The target is DOPA 4,5-dioxygenase, an enzyme that opens the aromatic ring of DOPA. The site on it consisted mostly of loops, with a few strand and helix residues alongside.

Target sequence: MFLKILTLLIICDQSPAYSDRKTCSESTTSSCDMSGDAQSAERPRWFHGHVYFDSKSQAFAGQLQEKTKAAFKGQPVRTGQLIPYPIGPHPTGMFEIDFSKAFFTDVVLWLERERGDLSVLVHELTGDEMYDHTQAALWLGPQQPLKFSVLKGGRYEL

The starting design, a 66-residue minibinder with three helices: QTLEEKKKLIKKVLSSLKEKGLPEERYQTISKFLEENKEDFTLEEIKRHQEYTLDEMEEMGINPFQ

Computed backbone of the complex, before any changes:
Amino acid sequence: MFLKILTLLIICDQSPAYSDRKTCSESTTSSCDMSGDAQSAERPRWFHGHVYFDSKSQAFAGQLQEKTKAAFKGQPVRTGQLIPYPIGPHPTGMFEIDFSKAFFTDVVLWLERERGDLSVLVHELTGDEMYDHTQAALWLGPQQPLKFSVLKGGRYEL
Amino acid sequence: QTLEEKKKLIKKVLSSLKEKGLPEERYQTISKFLEENKEDFTLEEIKRHQEYTLDEMEEMGINPFQ
């Protein structure tokens, strides 16, 4: 089996990009079962936004990425680098924004106002990647054809 | 998370992907991207790149898990 999702773990100081936590190495982390109830109770709810672009819109996406970084500077909102190729479930290039529930409204409204014609996926990090990218997915702009076959969550030790 | 930890993890990830048979063109794309942006990645993002890439290899029939 090649489900890979990290075992997400505690990461209050690191917006745990969480969909991938190392404790998922036990496969029984977050959501799924374990002892996470005490530790989960301390964890804030986290979200990813994904801003999609192709070669024609990459310059606009790059400007948006810089503006987003500047708009949330000093706040616990992390704006990732442009990844200019498809990877994982993402069918095109994208950049990611990581933020907690406390910033959900600010980030989502910022993206709605500033995204232009780009599509944006917003989803919670629940520990279940398939659920996060399907039932829990919110779209700004046209929905993109995500590649669900790679949403497995693995237990790859390095 | 220090830059040295990120460099070390990137090196380990790329070595593992190459060893498992990642096609050269894809390897060069990912390697260039991770190396050029290593200061801006978290350790988790680097690991996530690896995991997605391994799943892609399996779909391509390369089967990095066997």
């Amino acid at each position: 089996m090649f489900l890979k999702i990290l075992t997400l773990l505690i990461i209050c100081d690191q917006s745990p990009a969480y969909s991938d936590r190392k404790t998922c190495s036990e496969s029984t982390t977050s959501s799924c079962d374990m002892s996470g109830d005490a530790q989960s109770a301390e964890r804030p709810r986290w979200f990813h936004g994904h801003v999609y672009f192709d070669s024609k819109s990459q310059a606009f996406a790059g400007q948006l990425q810089e503006k987003t970084k500047a708009a949330f500077k000093g706040q616990p909102v992390r704006t990732g680098q442009l990844i200019p190729y498809p990877i994982g479930p993402h069918p095109t290039g994208m950049f990611e924004i990581d933020f907690s529930k406390a910033f959900f409204t600010d980030v989502v409204l910022w993206l709605e106002r500033e995204r232009g014609d780009l599509s944006v996926l917003v989803h919670e990090l629940t520990g279940d990647e398939m659920y996060d990218h399907t039932q829990a997915a919110l779209w700004l702009g046209p929905q993109q054809p995500l590649k669900f076959s790679v949403l497995k969550g693995g237990r790859y030790e390095l | 998370q220090t830059l040295e930890e990120k460099k070390k993890l990137i090196k380990k990830v790329l070595s593992s992907l190459k060893e498992k048979g990642l096609p050269e063109e894809r390897y060069q794309t990912i390697s260039k991207f991770l190396e050029e942006n290593k200061e801006d990645f978290t350790l988790e993002e680097i690991k996530r790149h690896q995991e997605y890439t391994l799943d892609e290899m399996e779909e391509m029939g390369i089967n990095p898990f066997q």

Binder helices 2 and 3 lay along the target stretch from Arg78 to Pro89, and helix 3 also reached Glu96 and the target's C-terminal region. All structures and binding effects described here were predicted by computation, not measured.

## Variant 1: D55A

Binder Asp55, in helix 3, hydrogen-bonded to target Tyr156. With D55A, predicted binding went up, and the change was carried forward. Ala55 packed against target Val150, Lys152 and Tyr156, and binder Glu58 took over the hydrogen bond to Tyr156, while binder His49 lost contact with target Ile83. A methyl group probably suited this partly nonpolar patch better than a carboxylate, which is costly to remove from water.

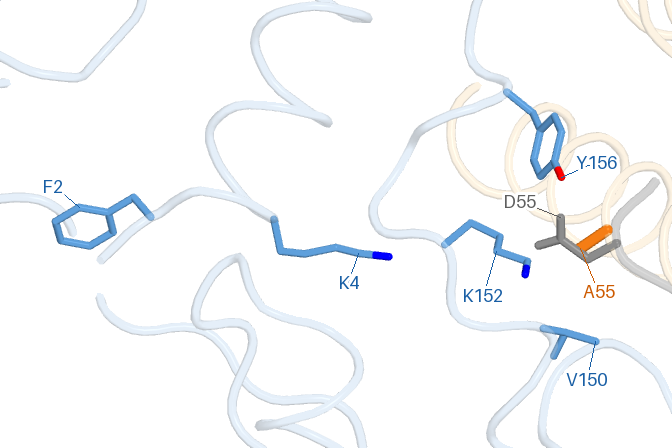
D55A, with the old side chain in gray, the new one in orange, and target residues including Val150, Lys152 and Tyr156 in blue. These views use one predicted model apiece and draw its polar contacts as dashes; some don't hold up in repeat predictions, and the text doesn't count them.

## Variant 2: K47W

In the best design so far, Lys47 of helix 3 had no lasting contact with the target. The computed verdict on K47W was an impaired binder. The tryptophan found no partner either, the binder shifted, and its Leu54 and Ala55 came away from target Tyr156. The bulky ring may have disturbed how helix 3 was seated.

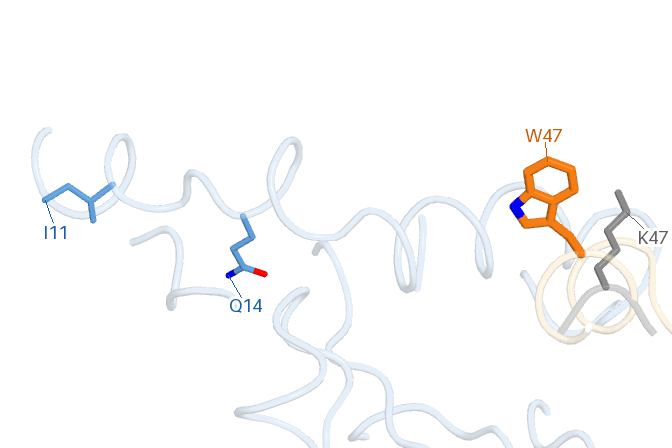
K47W, shown with target Ile11 and Gln14.

## Variant 3: A55Q

Binder Ala55 rested against target Val150, Lys152 and Tyr156. The A55Q variant lost a great deal of predicted affinity and could not be placed reliably on the target. A longer, polar side chain was plausibly a poor match for the patch that had accepted a methyl group.

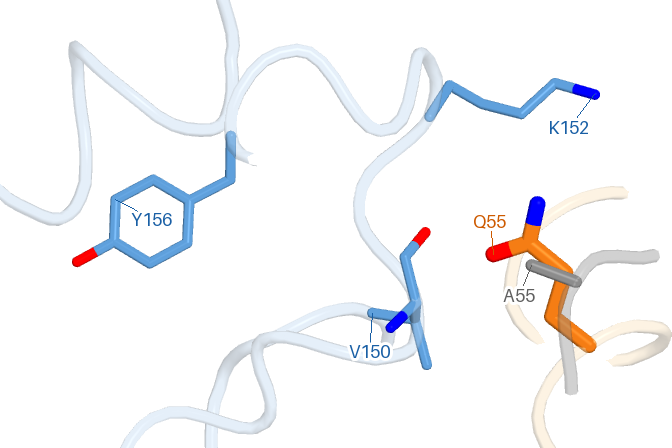
A55Q, shown with target Val150, Lys152 and Tyr156.

## Variant 4: N37S

Binder Asn37, in helix 2, lay against target Gln81. For N37S, modelled binding was essentially flat, and the change was not kept. The shorter serine only grazed Gln81, which suggested that the original contact contributed little.

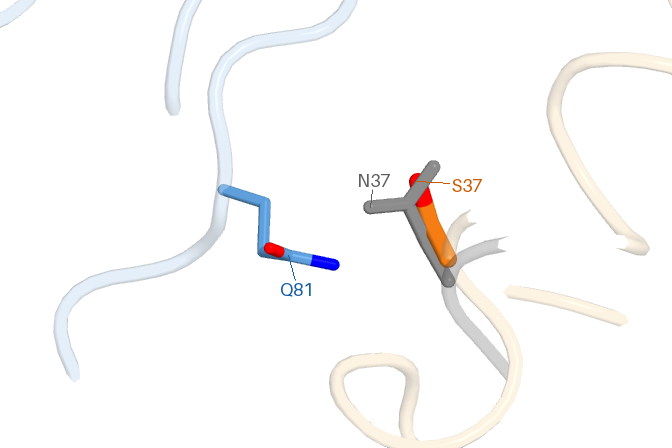
N37S, shown with target Gln81.

## Variant 5: R48I/H49F

In helix 3, binder Arg48 formed a salt bridge with target Glu96, while its neighbor His49 hydrogen-bonded to target Tyr85 and touched Ile87. R48I/H49F was predicted to be a severely impaired binder. No dependable bound arrangement emerged. Neither nonpolar replacement could supply the original polar interaction, a likely cause, although this variant could not apportion the loss between them.

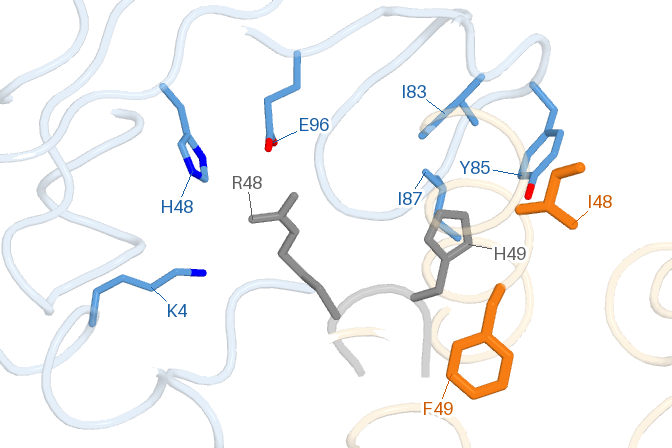
R48I/H49F laid onto the earlier design's pose, with target residues including Tyr85, Ile87 and Glu96.

## Variant 6: R26F

Binder Arg26, in helix 2, donated a hydrogen bond to the backbone of target Pro86. The R26F variant suffered a large loss of computed affinity. Phe26 made no stable contact, and the binder moved on the target. A phenyl ring has no donor to offer a backbone carbonyl, so this end of the helix probably lost an anchor.

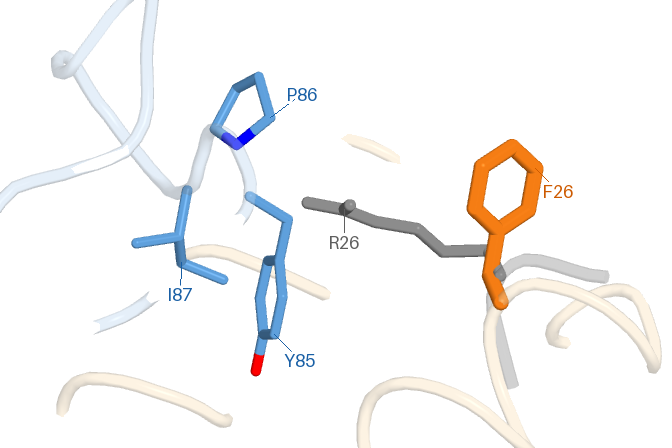
R26F, shown with target Tyr85, Pro86 and Ile87.

## Variant 7: R48L

Binder Arg48, the salt-bridge partner of target Glu96, was next changed alone. With R48L, predicted binding fell sharply, and the binder's position became uncertain. Both variants with a hydrophobic residue here fared badly, consistent with a need for positive charge opposite Glu96.

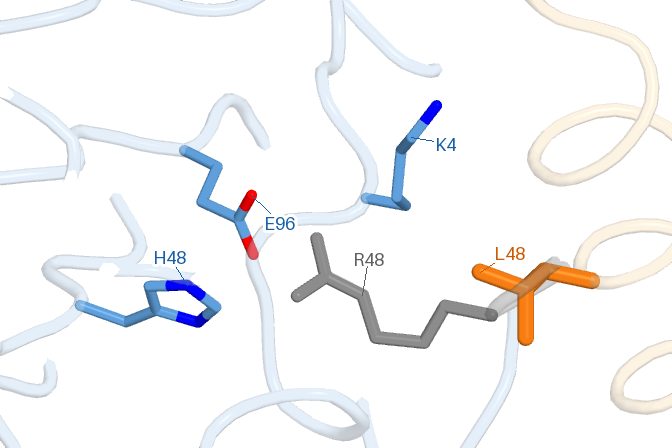
R48L, shown with target Lys4, His48 and Glu96.

## Variant 8: T29Q/L54F

Binder Thr29 in helix 2 touched target Tyr85, and binder Leu54 in helix 3 touched target Tyr156. The computed verdict on T29Q/L54F was an improved binder, and both changes joined D55A in the best design so far. Gln29 stayed against Tyr85, Phe54 only brushed Tyr156, and binder Glu56 lost its hydrogen bond to the backbone of target Gly88. These contacts did not explain the gain, and neither change could be credited alone.

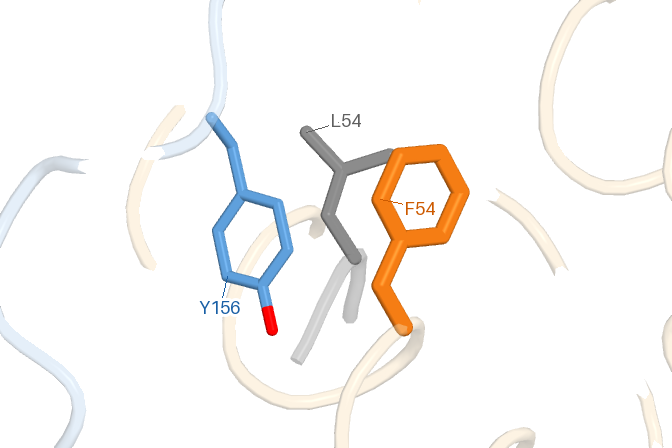
L54F, shown with target Tyr156.

## Variant 9: I30R

Binder Ile30, in helix 2, packed against target Tyr85. The I30R variant lost much of its predicted affinity, leaving no trustworthy model of the complex. A long, charged side chain probably could not replace compact hydrophobic packing beside the aromatic ring.

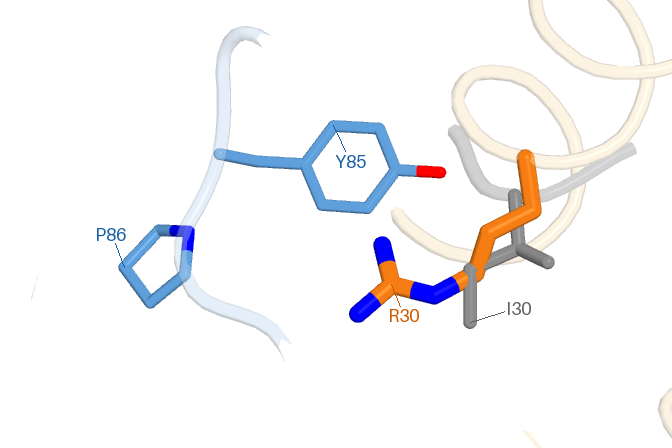
I30R, shown with target Tyr85 and Pro86.

## Variant 10: H49R

In the best design so far, His49 touched target Ile83 and Ile87 and hydrogen-bonded to Tyr85. For H49R, modelled binding was far down, and no clear placement was found. Histidine seemed to suit this spot by combining a compact ring with a polar atom. Arginine lacks the ring, and the phenylalanine tried earlier alongside R48I lacked the polarity.

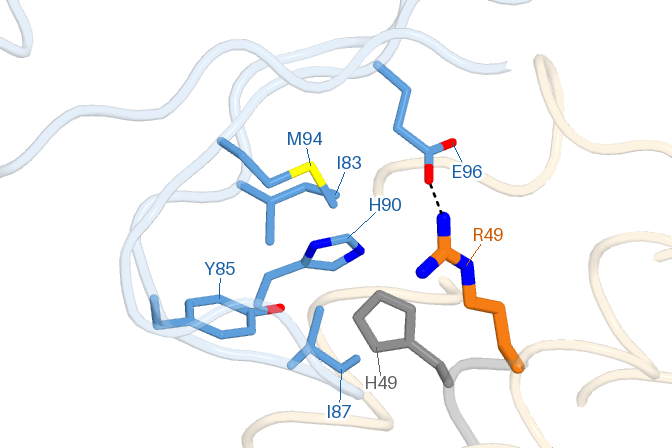
H49R, shown with target residues including Ile83, Tyr85 and Ile87.

## Variant 11: R26K

Binder Arg26 still bonded to the backbone of target Pro86. R26K was predicted to give an impaired binder. Lysine kept that hydrogen bond, and binder Glu56 regained its bond to the backbone of target Gly88, so the contacts did not account for the loss. The penalty was milder than with phenylalanine, suggesting that a charged donor helped but that arginine's reach or broader head served better.

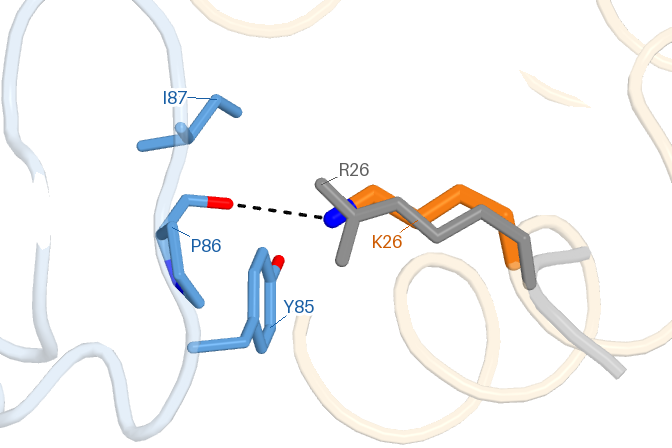
R26K, shown with target Tyr85, Pro86 and Ile87.

## Variant 12: A55W

At this stage binder Ala55 sat against target Val150. The A55W variant lost predicted affinity. Tryptophan retained that contact and extended to target Lys152, Gly153 and Arg155, but the broader contact may have come with an awkward fit. Since the smaller glutamine had cost more, polarity probably mattered here as well as size.

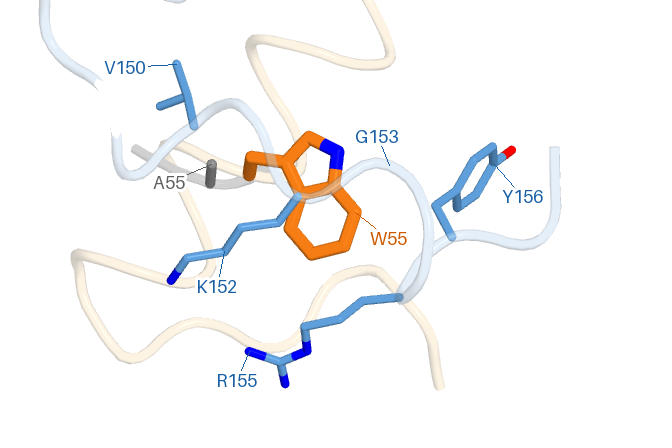
A55W, shown with target Val150, Lys152, Gly153, Arg155 and Tyr156.

## Variant 13: F41V

Binder Phe41, in the loop between helices 2 and 3, made only glancing contact with target Arg78. With F41V, predicted binding rose greatly, and the change was carried forward. Valine was just as peripheral. Binder Phe33 lost contact with target Leu82 and Pro84, and binder Glu45 no longer sat near the like-charged target Asp98. The smaller residue may have let the loop settle with less repulsion, though the contacts did not clearly explain so large a gain.

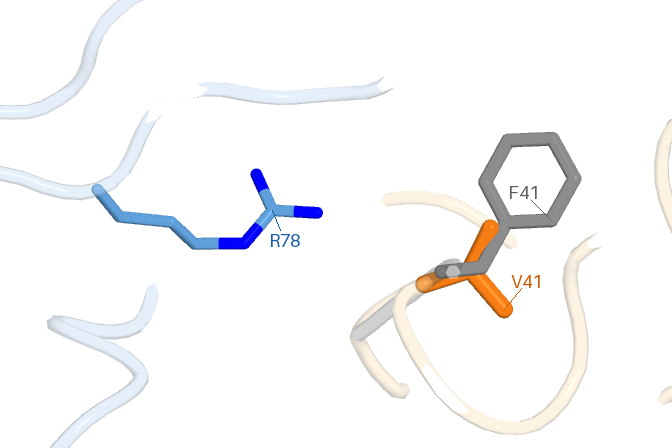
F41V, shown with target Arg78.

## Variant 14: D40P

Binder Asp40, at the end of helix 2, made a backbone hydrogen bond to target Arg78 and both touched and hydrogen-bonded to Gln81. The computed verdict on D40P was a badly impaired binder. Proline preserved the bond to Arg78 but lost Gln81, and the binder shifted. Its Glu39 now touched target Gln81 and paired with Lys69, while its Tyr52 lost a hydrogen bond to target Glu129. Either the missing carboxylate or proline's rigid backbone could have been responsible.

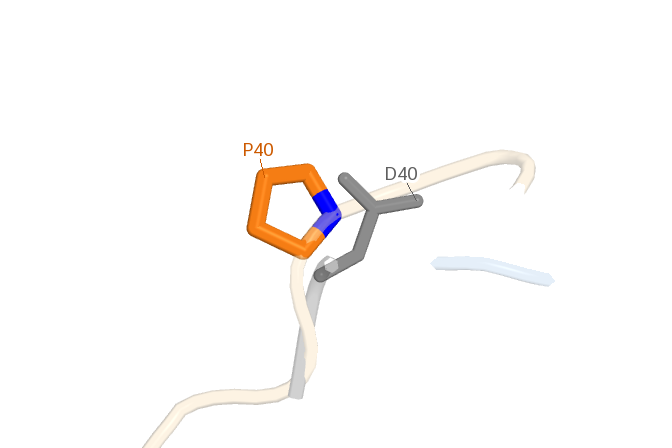
D40P, with the old binder laid onto the new pose and no target residue near enough to draw.

## Variant 15: T2S/E59A

Binder Thr2, at the N-terminal end, had no regular target partner, whereas Glu59 in helix 3 formed a salt bridge with target Lys147 and a hydrogen bond with Ser149. The T2S/E59A variant roughly kept its predicted affinity and was not adopted. Neither new residue engaged the target. The lost polar contacts were probably worth little, as is common where water competes at an interface's edge.

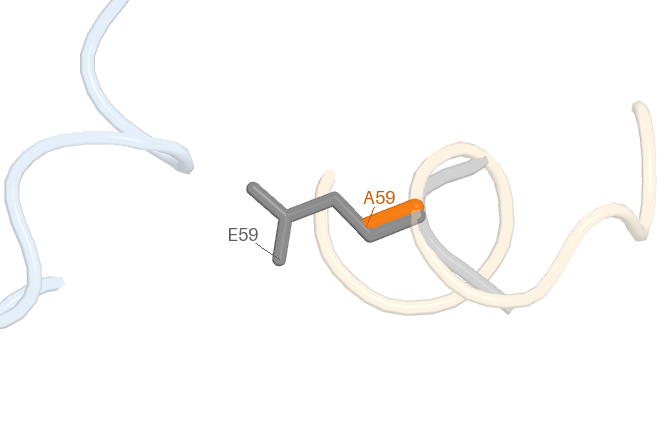
E59A, with the old binder laid onto the new pose and no target residue near enough to draw.

## Variant 16: Q29E

Binder Gln29 lay against target Tyr85. For Q29E, modelled binding stayed about level, and glutamine was retained. The similarly shaped glutamate made the same contact, suggesting that this position tolerated a negative charge.

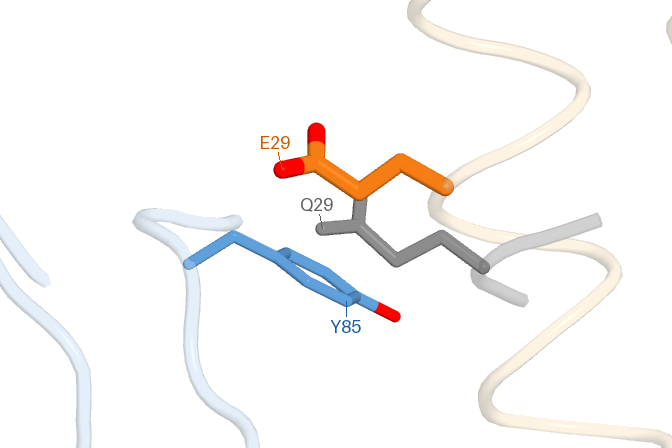
Q29E, shown with target Tyr85.

## Variant 17: E35K

Binder Glu35, in helix 2, made no persistent contact with the target. E35K was predicted to be an equivalent binder and was not carried forward. Lysine also stayed clear of the target, which probably explained why reversing the charge mattered so little.

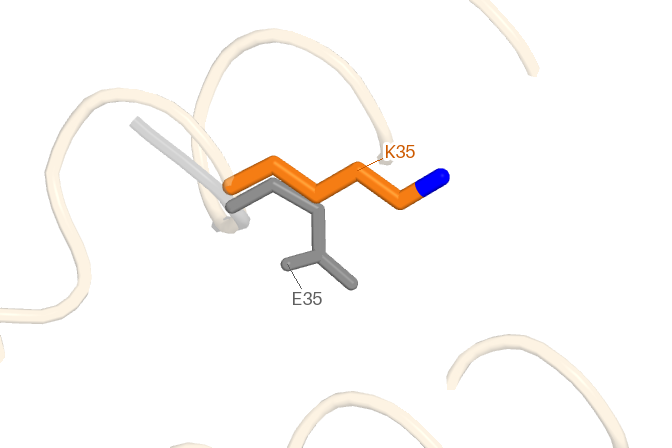
E35K, with no target residue near enough to draw.

## Variant 18: K6T/F33L

Binder Lys6, in helix 1, had no settled target contact, while Phe33 in helix 2 packed against target Ile83 and Tyr85. The K6T/F33L variant showed a steep loss of computed affinity. In a shifted pose, Leu33 met target Gln81 instead, and binder Ile30 and Asp40 lost their packing against target Tyr85 and Gln81, respectively. Binder Thr6 skimmed target Ile10 and Asp13, and binder Val13 met target Leu6. Removal of the aromatic ring was the likelier cause, but neither change was tested alone.

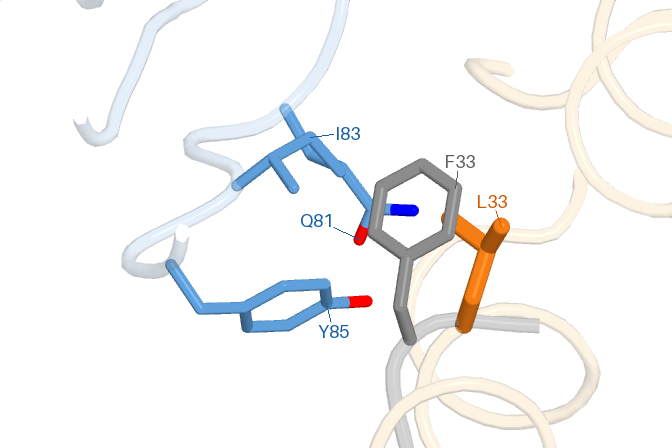
F33L, with the old binder laid onto the new pose, shown with target Gln81, Ile83 and Tyr85.

## The final design and what the predictions favored

The best design overall was variant 13, carrying T29Q/F41V/L54F/D55A. It was predicted to bind far better than the start, and its interface was modelled with confidence.

Final sequence: QTLEEKKKLIKKVLSSLKEKGLPEERYQQISKFLEENKEDVTLEEIKRHQEYTFAEMEEMGINPFQ

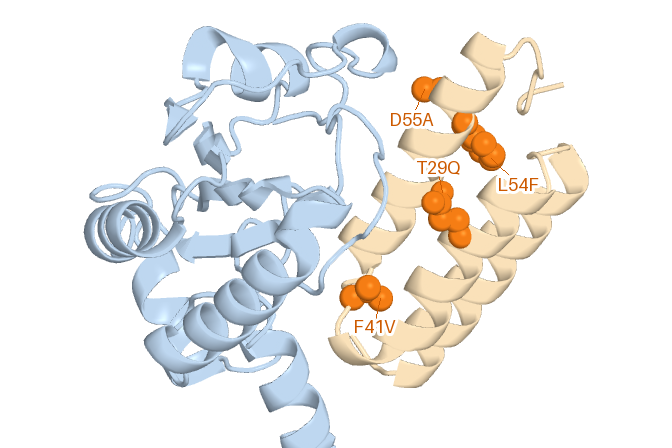
The final complex, with the target in pale blue, the binder in pale orange, and side chains that differ from the start as orange spheres.

The predictions favored a binder that held the target loop around Tyr85 through both packing and well-placed polar groups. On binder helix 2, that meant Arg26 for the backbone of target Pro86, hydrophobic Ile30 and probably aromatic Phe33 against Tyr85, and Asp40 beside target Arg78 and Gln81. On helix 3, it meant positively charged Arg48 opposite target Glu96, the polar ring of His49 at target Tyr85 and Ile87, and small, nonpolar Ala55 against target Val150. Binder Glu45 paired with target Arg78, and binder Tyr52 covered target Ile87 to Pro89, but neither was varied.

Valine was strongly preferred to phenylalanine at binder position 41 despite its scant target contact, while Gln29 and Phe54 were supported only as a pair. Binder positions 2, 29, 35, 37 and 59 tolerated the changes tried. The predictions argued against replacing either anchoring arginine, even with lysine at 26, and against giving the binder arginine at 30 or 49, proline at 40, tryptophan at 47, or a bulky or polar residue at 55.